User: What is the target, and where is its site?

Model: It is a SHOCT domain-containing protein from Sphingobacteriaceae, possibly just one domain of it. The site is mostly helical and also takes in loops and the N-terminus.

User: Here is the target: MDRILFPRSNFDDLRNCPIDKLEEDISRTSIRLKLQGNLATDHDRERYKQELDKLSVFKYISQLRKGKLSYEDFNQKVELTS

And the starting antibody Fv: VH: QVQLVQSGAEVKKPGSSVKVSCKASGGNFRRLDISWVRQAPGQGLEWMGWILPGYGYPNYAQKFQGRVIITADESSNTAYMELNSLKSEDTAVYYCAKEYQEYFDGIVFLFVYAFDIWGQGTMVTVSS VL: DIVLTQTPLSLPVSLGDQASISCRSSQSLLISEDNTELHWYLQKPGQSPKLLIYKVSNRLSGVPDRFSGSGSGTDFTLKISRVEAEDLGVYFCSQGLYGNYITFGAGTKLELK

Computed backbone of the complex, before any changes:
Amino acid sequence: MDRILFPRSNFDDLRNCPIDKLEEDISRTSIRLKLQGNLATDHDRERYKQELDKLSVFKYISQLRKGKLSYEDFNQKVELTS
Amino acid sequence: QVQLVQSGAEVKKPGSSVKVSCKASGGNFRRLDISWVRQAPGQGLEWMGWILPGYGYPNYAQKFQGRVIITADESSNTAYMELNSLKSEDTAVYYCAKEYQEYFDGIVFLFVYAFDIWGQGTMVTVSS
Amino acid sequence: DIVLTQTPLSLPVSLGDQASISCRSSQSLLISEDNTELHWYLQKPGQSPKLLIYKVSNRLSGVPDRFSGSGSGTDFTLKISRVEAEDLGVYFCSQGLYGNYITFGAGTKLELK
Repeated sequence: MDRILFPRSNFDDLRNCPIDKLEEDISRTSIRLKLQGNLATDHDRERYKQELDKLSVFKYISQLRKGKLSYEDFNQKVELTS
Repeated sequence: QVQLVQSGAEVKKPGSSVKVSCKASGGNFRRLDISWVRQAPGQGLEWMGWILPGYGYPNYAQKFQGRVIITADESSNTAYMELNSLKSEDTAVYYCAKEYQEYFDGIVFLFVYAFDIWGQGTMVTVSS
Repeated sequence: DIVLTQTPLSLPVSLGDQASISCRSSQSLLISEDNTELHWYLQKPGQSPKLLIYKVSNRLSGVPDRFSGSGSGTDFTLKISRVEAEDLGVYFCSQGLYGNYITFGAGTKLELK
């Protein structure tokens, strides 16, 4: 499985924001994914995959901040881009 | 801690409708994903649709689109499934079930499309 | 619709045996790492289904560690290391790829020889 590409600037913001803001972002993204309707086209399914990947990265950042995930393990899952 | 209690068994004639209730206790009803799943005698499980009560918009399996109405009443913590134009092949046990919320860091519940709490089931028999 | 094919449909065992149940999906369930919506249930006679394992390999709280799940893509397996009497019943796999196409396998009946 390829690493998830994620912008470094967004990573830096989420790493340093109040934790309850990150947790709200996780909750909102989870709800948005749940409420998506019929995913009929390849474009719709690709957008769904991108949101799912974003949710995964938010969760990994939360785990990283709480010491539940090492930076080494994070880097095996996520590639930070410029 | 979430419990789901369903209304009692029903006997219906073809062409009629049935409305099954599912009362939830425990948890935050607005954030419970309530699905309806049926099981015909000696058969497997068939997903019918879900509702997230706080958002009010159900999602239906294509097979049941146009025949099923799933609703939720926050004031009574009760979800409902109404199935119209009943046929003998609709004879089944109808379950409501709660989507598993994967616990993430104490505050955030993430949805998983699996059902960890089930109602006791409601037998609906459709016969002439 | 995504079809889940379980094998075997009936699995006779003696208590203490290892049991292995297969679930094959008609299309890949891989959408992203850690997000494979493949789940396992046990239904005992006269009871509602009970979730055992979610997302391939995660045991629900209270499920004994003799249950394990594995697989990826299209091929998934539930194993019971030492069957006990309370493990008898019908096992179902289910999938929720994209969240709006939930389907179940036909079931595997775990029963005594």

How should I read your answers?

Model: Every structure and binding effect here is computed, and none is measured. HC and LC mark the antibody's heavy and light chains, each numbered sequentially; residues without either label belong to the target.

User: What happens with LC p.Glu33Ile and LC p.Gly96Lys?

Model: The pair is predicted to improve binding and becomes the current lead. In CDR-L1, LC Ile33 trades a salt bridge with Lys77 for packing against Met1 and Lys77. In CDR-L3, LC Lys96 hydrogen-bonds to Tyr48, where glycine had no stable contact. LC Ser32 also gains a hydrogen bond to Asp53, while LC Asn100 loses its bond to Gly37. Either substitution could be responsible.

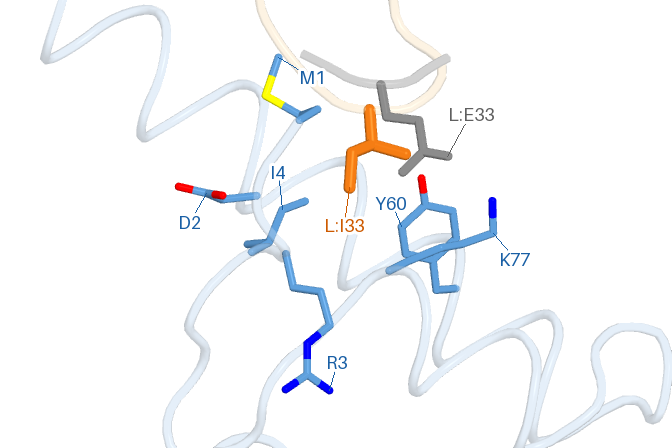
LC p.Glu33Ile near Met1 and Lys77, with the old side chain gray, the new one orange and target residues blue. In every panel, a dashed line is a polar contact in that particular model; some don't hold up in repeat predictions, and the text doesn't count them.

User: And LC p.Ile31Tyr with LC p.Gly99Phe?

Model: This candidate is predicted to be severely damaging. LC Ile31 rests against Tyr48, Lys49 and Leu52, and LC Gly99 skims Gly37, Leu39 and Tyr48. Aromatic rings may not fit there, but the variant yields no reliable pose to check.

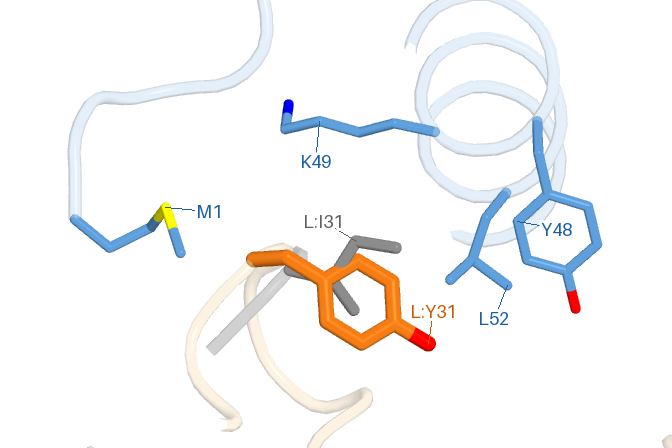
LC p.Ile31Tyr with Tyr48, Lys49 and Leu52.

User: How about HC p.Asp33Glu and LC p.Asn100Gly?

Model: Together they are predicted to be advantageous, and both enter the current lead. HC Glu33, in CDR-H1, keeps the packing and salt bridge with Lys34. LC Gly100 gives up a hydrogen bond to the Gln36 backbone; the LC Lys96 bond to Tyr48 and LC Tyr98 packing on Leu39 also disappear. The contacts do not explain the gain.

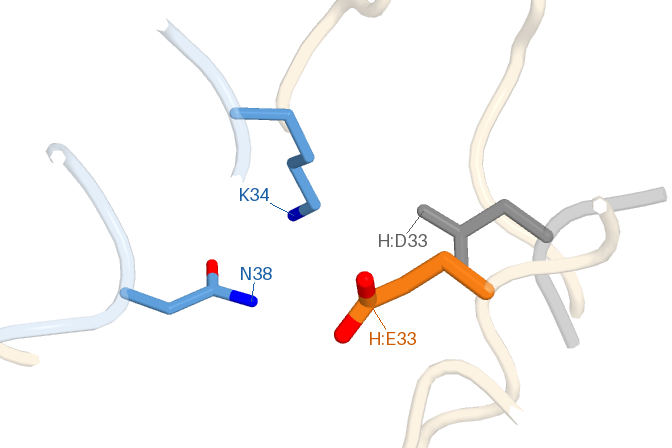
HC p.Asp33Glu with Lys34 and Asn38.

User: What of HC p.Glu33Asp plus LC p.Asp34Gly?

Model: They are predicted to impair binding greatly, and no dependable pose emerges. Aspartate at HC 33 paired with Lys34 in earlier leads, so suspicion falls on removing LC Asp34, which hydrogen-bonds to Tyr60 and forms a salt bridge with Lys77.

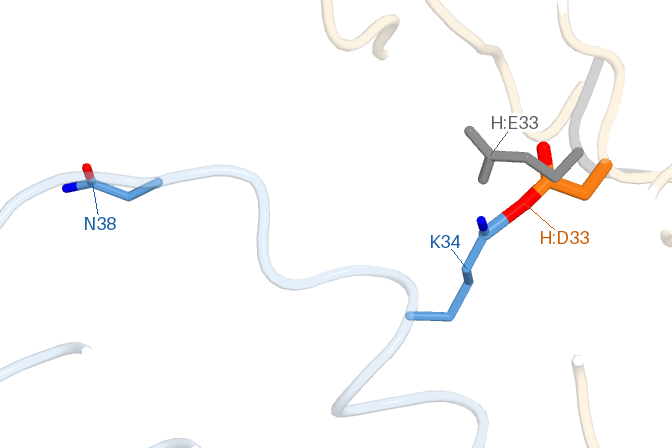
HC p.Glu33Asp beside Lys34 and Asn38.

User: Do HC p.Tyr55Trp and HC p.Tyr113His change anything?

Model: They are predicted to impair binding, so the current lead stays. HC Trp55, in CDR-H2, adds Leu35 to the existing Ile31 contact. In CDR-H3, however, HC His113 only grazes Lys34 and Tyr48, whereas tyrosine lay against Lys34. The smaller, more polar ring may cover that lysine less well.

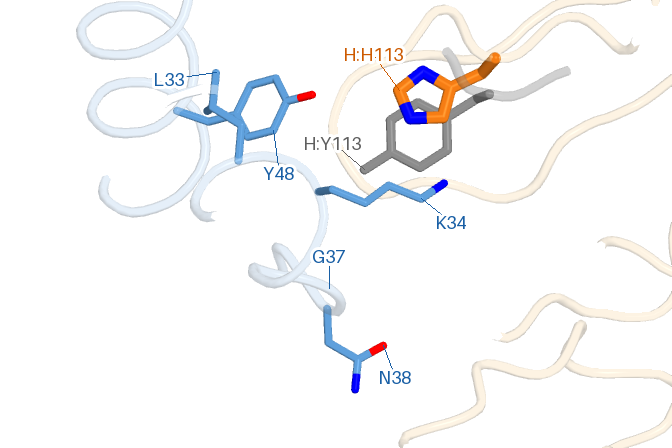
HC p.Tyr113His near Lys34 and Tyr48.

User: What about HC p.Asn59Asp with LC p.Ile33Leu?

Model: A large loss of binding is predicted. HC 59 has no lasting target contact in either form, while LC Leu33 keeps Lys77 but loses Met1. Isoleucine's branching may suit this spot, though the added HC charge could also matter.

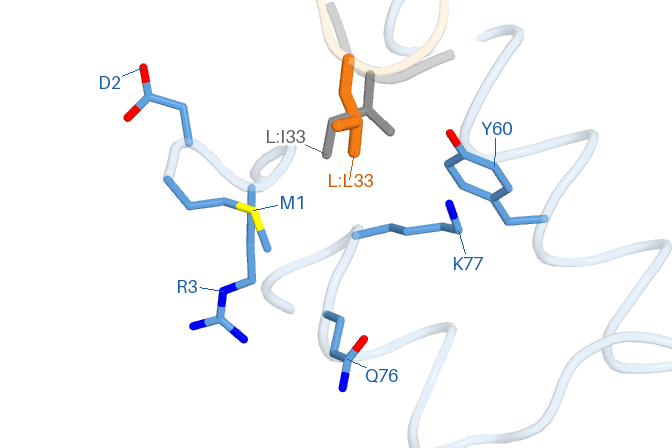
LC p.Ile33Leu with Met1 and Lys77.

User: And HC p.Asn59Ser with LC p.Gly99Ala?

Model: That combination is predicted to be highly damaging, and its pose is uncertain. HC Asn59 makes no persistent contact, and LC Gly99 just brushes Gly37. Both alanine and phenylalanine at LC 99 accompany large losses, suggesting a need for glycine's small size or flexibility, though neither appears alone.

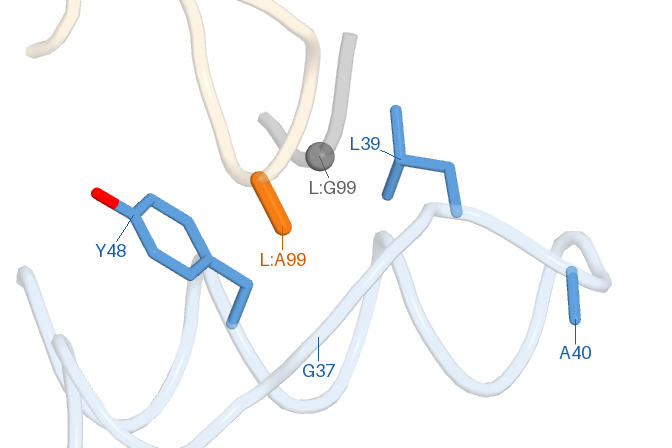
LC p.Gly99Ala near Gly37, Leu39 and Tyr48.

User: How do HC p.Tyr55Phe and LC p.Ser32Ile fare?

Model: They are predicted to impair binding severely, with no trustworthy pose. Each removes a hydroxyl. Phenylalanine could in principle preserve the HC Tyr55 packing on Ile31, but isoleucine cannot replace the LC Ser32 hydrogen bond to Asp53, making that the likelier cost.

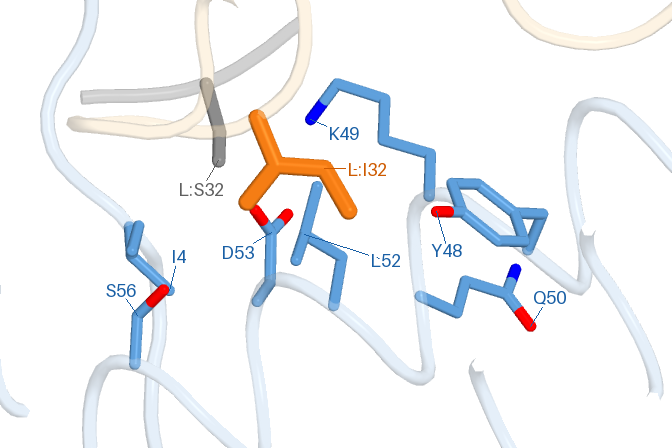
LC p.Ser32Ile near Asp53, with the variant laid onto the earlier design's pose.

User: What follows from HC p.Tyr113Glu and LC p.Tyr98Arg?

Model: Binding is predicted to be much impaired. HC Glu113 replaces packing on Lys34 with a salt bridge. LC Arg98 loses the ring's packing against Arg45 and Tyr48 and brings positive charge close to Arg45. Repulsion and lost aromatic surface plausibly outweigh the new ion pair.

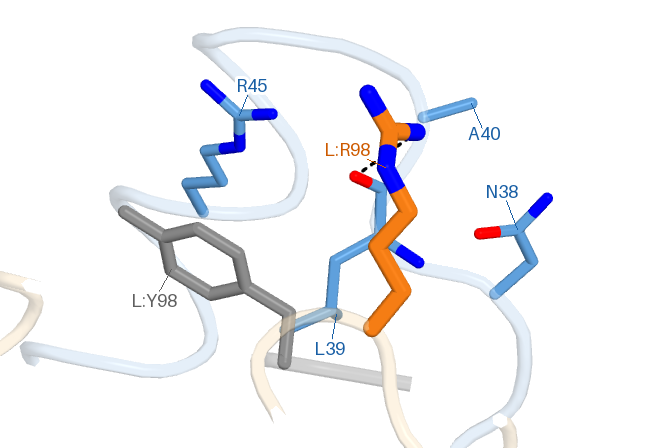
LC p.Tyr98Arg near Leu39 and Arg45, with the old binder laid onto the new pose.

User: What about LC p.Ser32Arg and LC p.Ile33Gly?

Model: This pair is predicted to be very damaging. LC Arg32 replaces the hydrogen bond to Asp53 with a salt bridge and reaches Ile4, but LC Gly33 abandons Met1 and Lys77, scarcely meeting Tyr60. LC Asp34 also loses its bond to Tyr60, and LC Tyr98 shifts from Arg45 to Lys49 and Leu52. CDR-L1 may be less well seated.

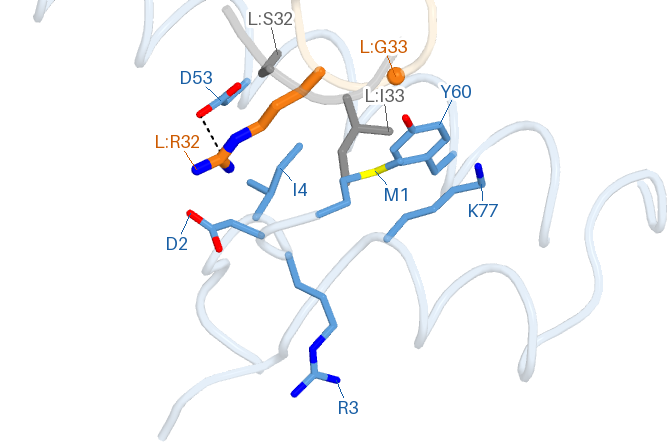
LC p.Ser32Arg and LC p.Ile33Gly with Met1, Ile4, Asp53, Tyr60 and Lys77.

User: And HC p.Phe109Leu with HC p.Leu110Glu?

Model: These CDR-H3 substitutions are predicted to impair binding sharply. HC Leu109 loses phenylalanine's contact with Ile31 and only skims Ser30. HC Glu110 exchanges packing on Leu55 and Lys59 for a salt bridge with Lys59, which may not repay the cost of stripping water from a carboxylate.

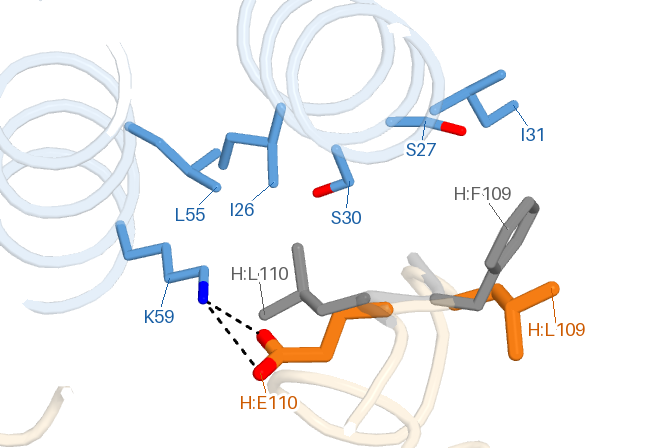
HC p.Leu110Glu and HC p.Phe109Leu with Ser30, Ile31, Leu55 and Lys59.

User: How about HC p.Leu110Thr with LC p.Leu30Asp?

Model: This candidate is predicted to be advantageous and becomes the current lead. HC Thr110 sits against Ser30 and Lys59 rather than Leu55 and Lys59; a small, neutral, polar residue may suit those neighbors. LC Asp30 meets Met1, where leucine had no stable contact, and LC Gly99 gains a backbone hydrogen bond with Asn38. These changes come as LC Ile33 leaves Met1 and HC Phe111 leaves Ile31. The credit cannot be divided.

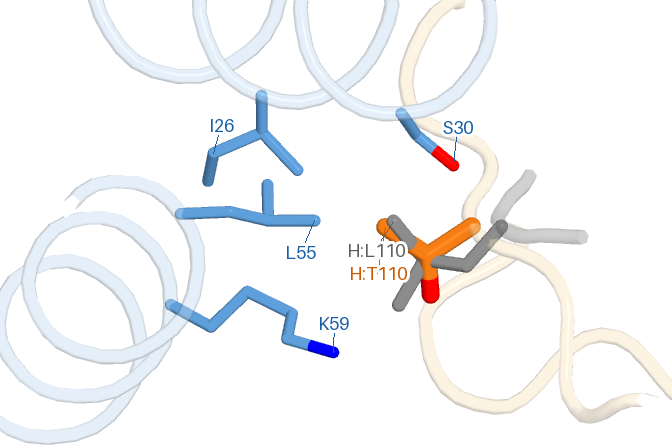
HC p.Leu110Thr with Ser30, Leu55 and Lys59.

User: What do HC p.Trp50Gln and HC p.Tyr113Phe do?

Model: They are predicted to be tolerated, with binding about the same, and are not carried forward. HC Gln50 hydrogen-bonds to Lys34 where tryptophan packed against it, and HC Thr110 gains a hydrogen bond to Lys59. HC Phe113 still lies against Lys34, suggesting that the ring matters more than the hydroxyl.

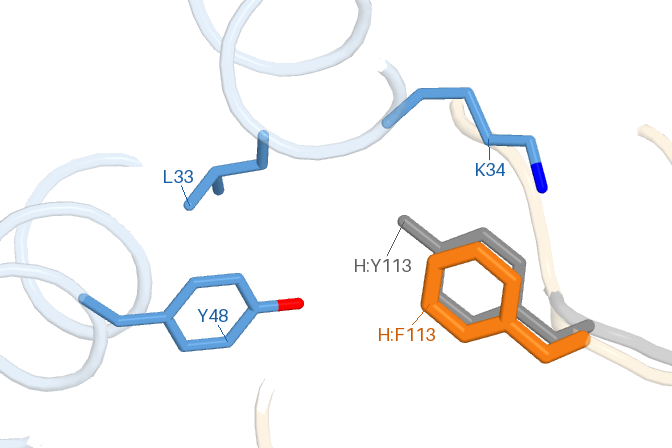
HC p.Tyr113Phe with Leu33, Lys34 and Tyr48.

User: And HC p.Thr110Leu with LC p.Ile33Gly?

Model: The pair is predicted to be heavily damaging. HC Leu110 returns to Leu55 and Lys59. LC Gly33 makes a backbone hydrogen bond to Tyr60 but forfeits packing on Ile4 and Lys77, and LC Asp30 loses Met1. Since earlier leads carry the leucine, the glycine is the stronger suspect.

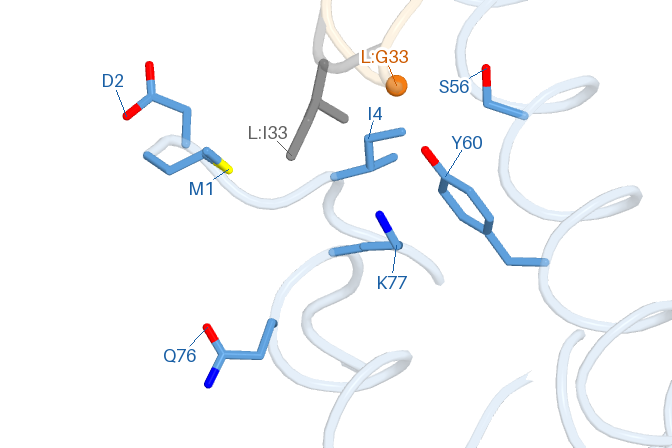
LC p.Ile33Gly with Ile4, Tyr60 and Lys77.

User: What about LC p.Asp30Phe and LC p.Tyr98Gln?

Model: The prediction is a steep impairment of binding. LC Phe30 still touches Met1, and LC Gln98 still meets Arg45 and Tyr48. However, the backbone hydrogen bonds from LC 98 to Leu39 and LC Gly99 to Asn38 vanish. Tyrosine may help hold CDR-L3 against this target loop.

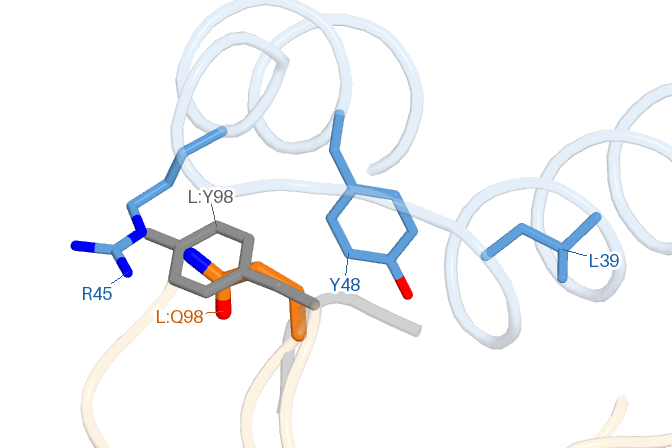
LC p.Tyr98Gln with Leu39, Arg45 and Tyr48.

User: How do LC p.Ile31Phe and LC p.Asn35Ser compare?

Model: They are predicted to be strongly damaging. LC Phe31 adds Tyr48 to its contacts with Lys49 and Leu52, but the shorter LC Ser35 loses the hydrogen bond to Ser56 and hardly reaches Leu52. The CDR-L3 backbone bonds also go. Like tyrosine, phenylalanine may be too bulky at LC 31.

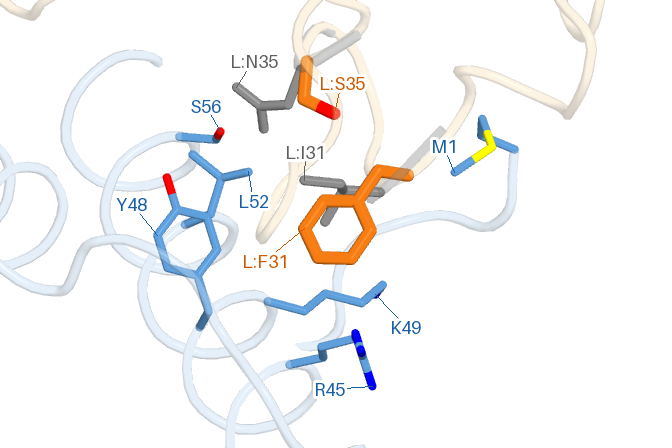
LC p.Ile31Phe and LC p.Asn35Ser with Tyr48, Lys49, Leu52 and Ser56.

User: And HC p.Phe109Leu with LC p.Ile33Phe?

Model: This candidate is predicted to impair binding greatly. HC 109 makes only glancing contacts before and after. LC Phe33 keeps Lys77, swaps Ile4 for Met1 and adds a backbone hydrogen bond to Tyr60. The CDR-L3 backbone bonds to Asn38 and Leu39 are lost, perhaps because the binder shifts.

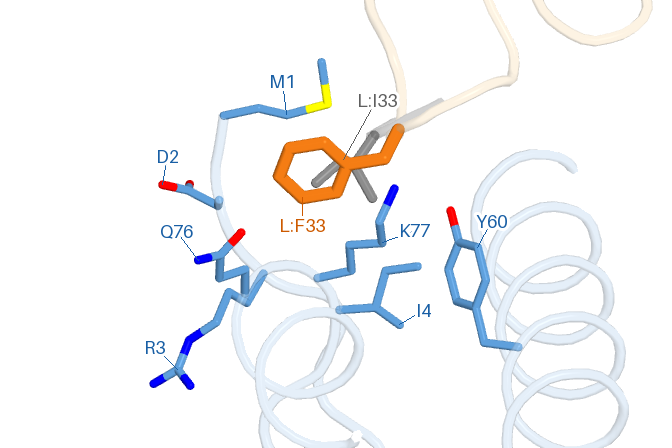
LC p.Ile33Phe with Met1, Ile4, Tyr60 and Lys77.

User: Which design is best overall?

Model: The current lead is predicted to bind far better than the start, with a confidently modelled interface. It carries HC p.Asp33Glu, HC p.Leu110Thr, LC p.Leu30Asp, LC p.Glu33Ile, LC p.Gly96Lys and LC p.Asn100Gly.

Its sequence is: VH: QVQLVQSGAEVKKPGSSVKVSCKASGGNFRRLEISWVRQAPGQGLEWMGWILPGYGYPNYAQKFQGRVIITADESSNTAYMELNSLKSEDTAVYYCAKEYQEYFDGIVFTFVYAFDIWGQGTMVTVSS VL: DIVLTQTPLSLPVSLGDQASISCRSSQSLDISIDNTELHWYLQKPGQSPKLLIYKVSNRLSGVPDRFSGSGSGTDFTLKISRVEAEDLGVYFCSQKLYGGYITFGAGTKLELK

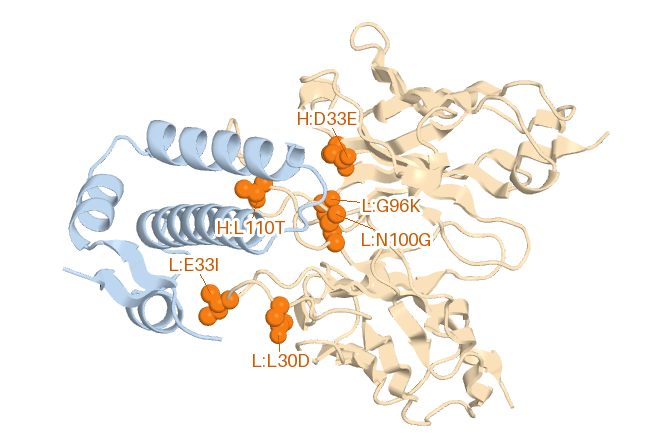
The whole final complex, with the target pale blue, the binder pale orange and side chains that differ from the start as orange spheres.

User: What does this target want from a binder?

Model: The predictions favor surrounding Lys34 with acids, HC Glu33 and HC Glu99, and with rings, HC Phe111 and tyrosine or phenylalanine at HC 113. They also favor neutral HC Thr110 beside Ser30 and Lys59.

CDR-L1 does best with isoleucines at LC 31 and LC 33, facing Leu52 and Lys77 respectively. Around them, LC Asp30 meets Met1, and polar LC Ser32, LC Asp34 and LC Asn35 engage Asp53, Tyr60 and Ser56. In CDR-L3, LC Tyr98 and LC Gly99 pair with the Leu39 and Asn38 backbone.

The predictions discourage enlarging LC 31 or LC 99, replacing LC Ile33, placing positive charge near Arg45, and trading packing for salt bridges. Because every candidate pairs substitutions, these preferences for individual positions remain inferences.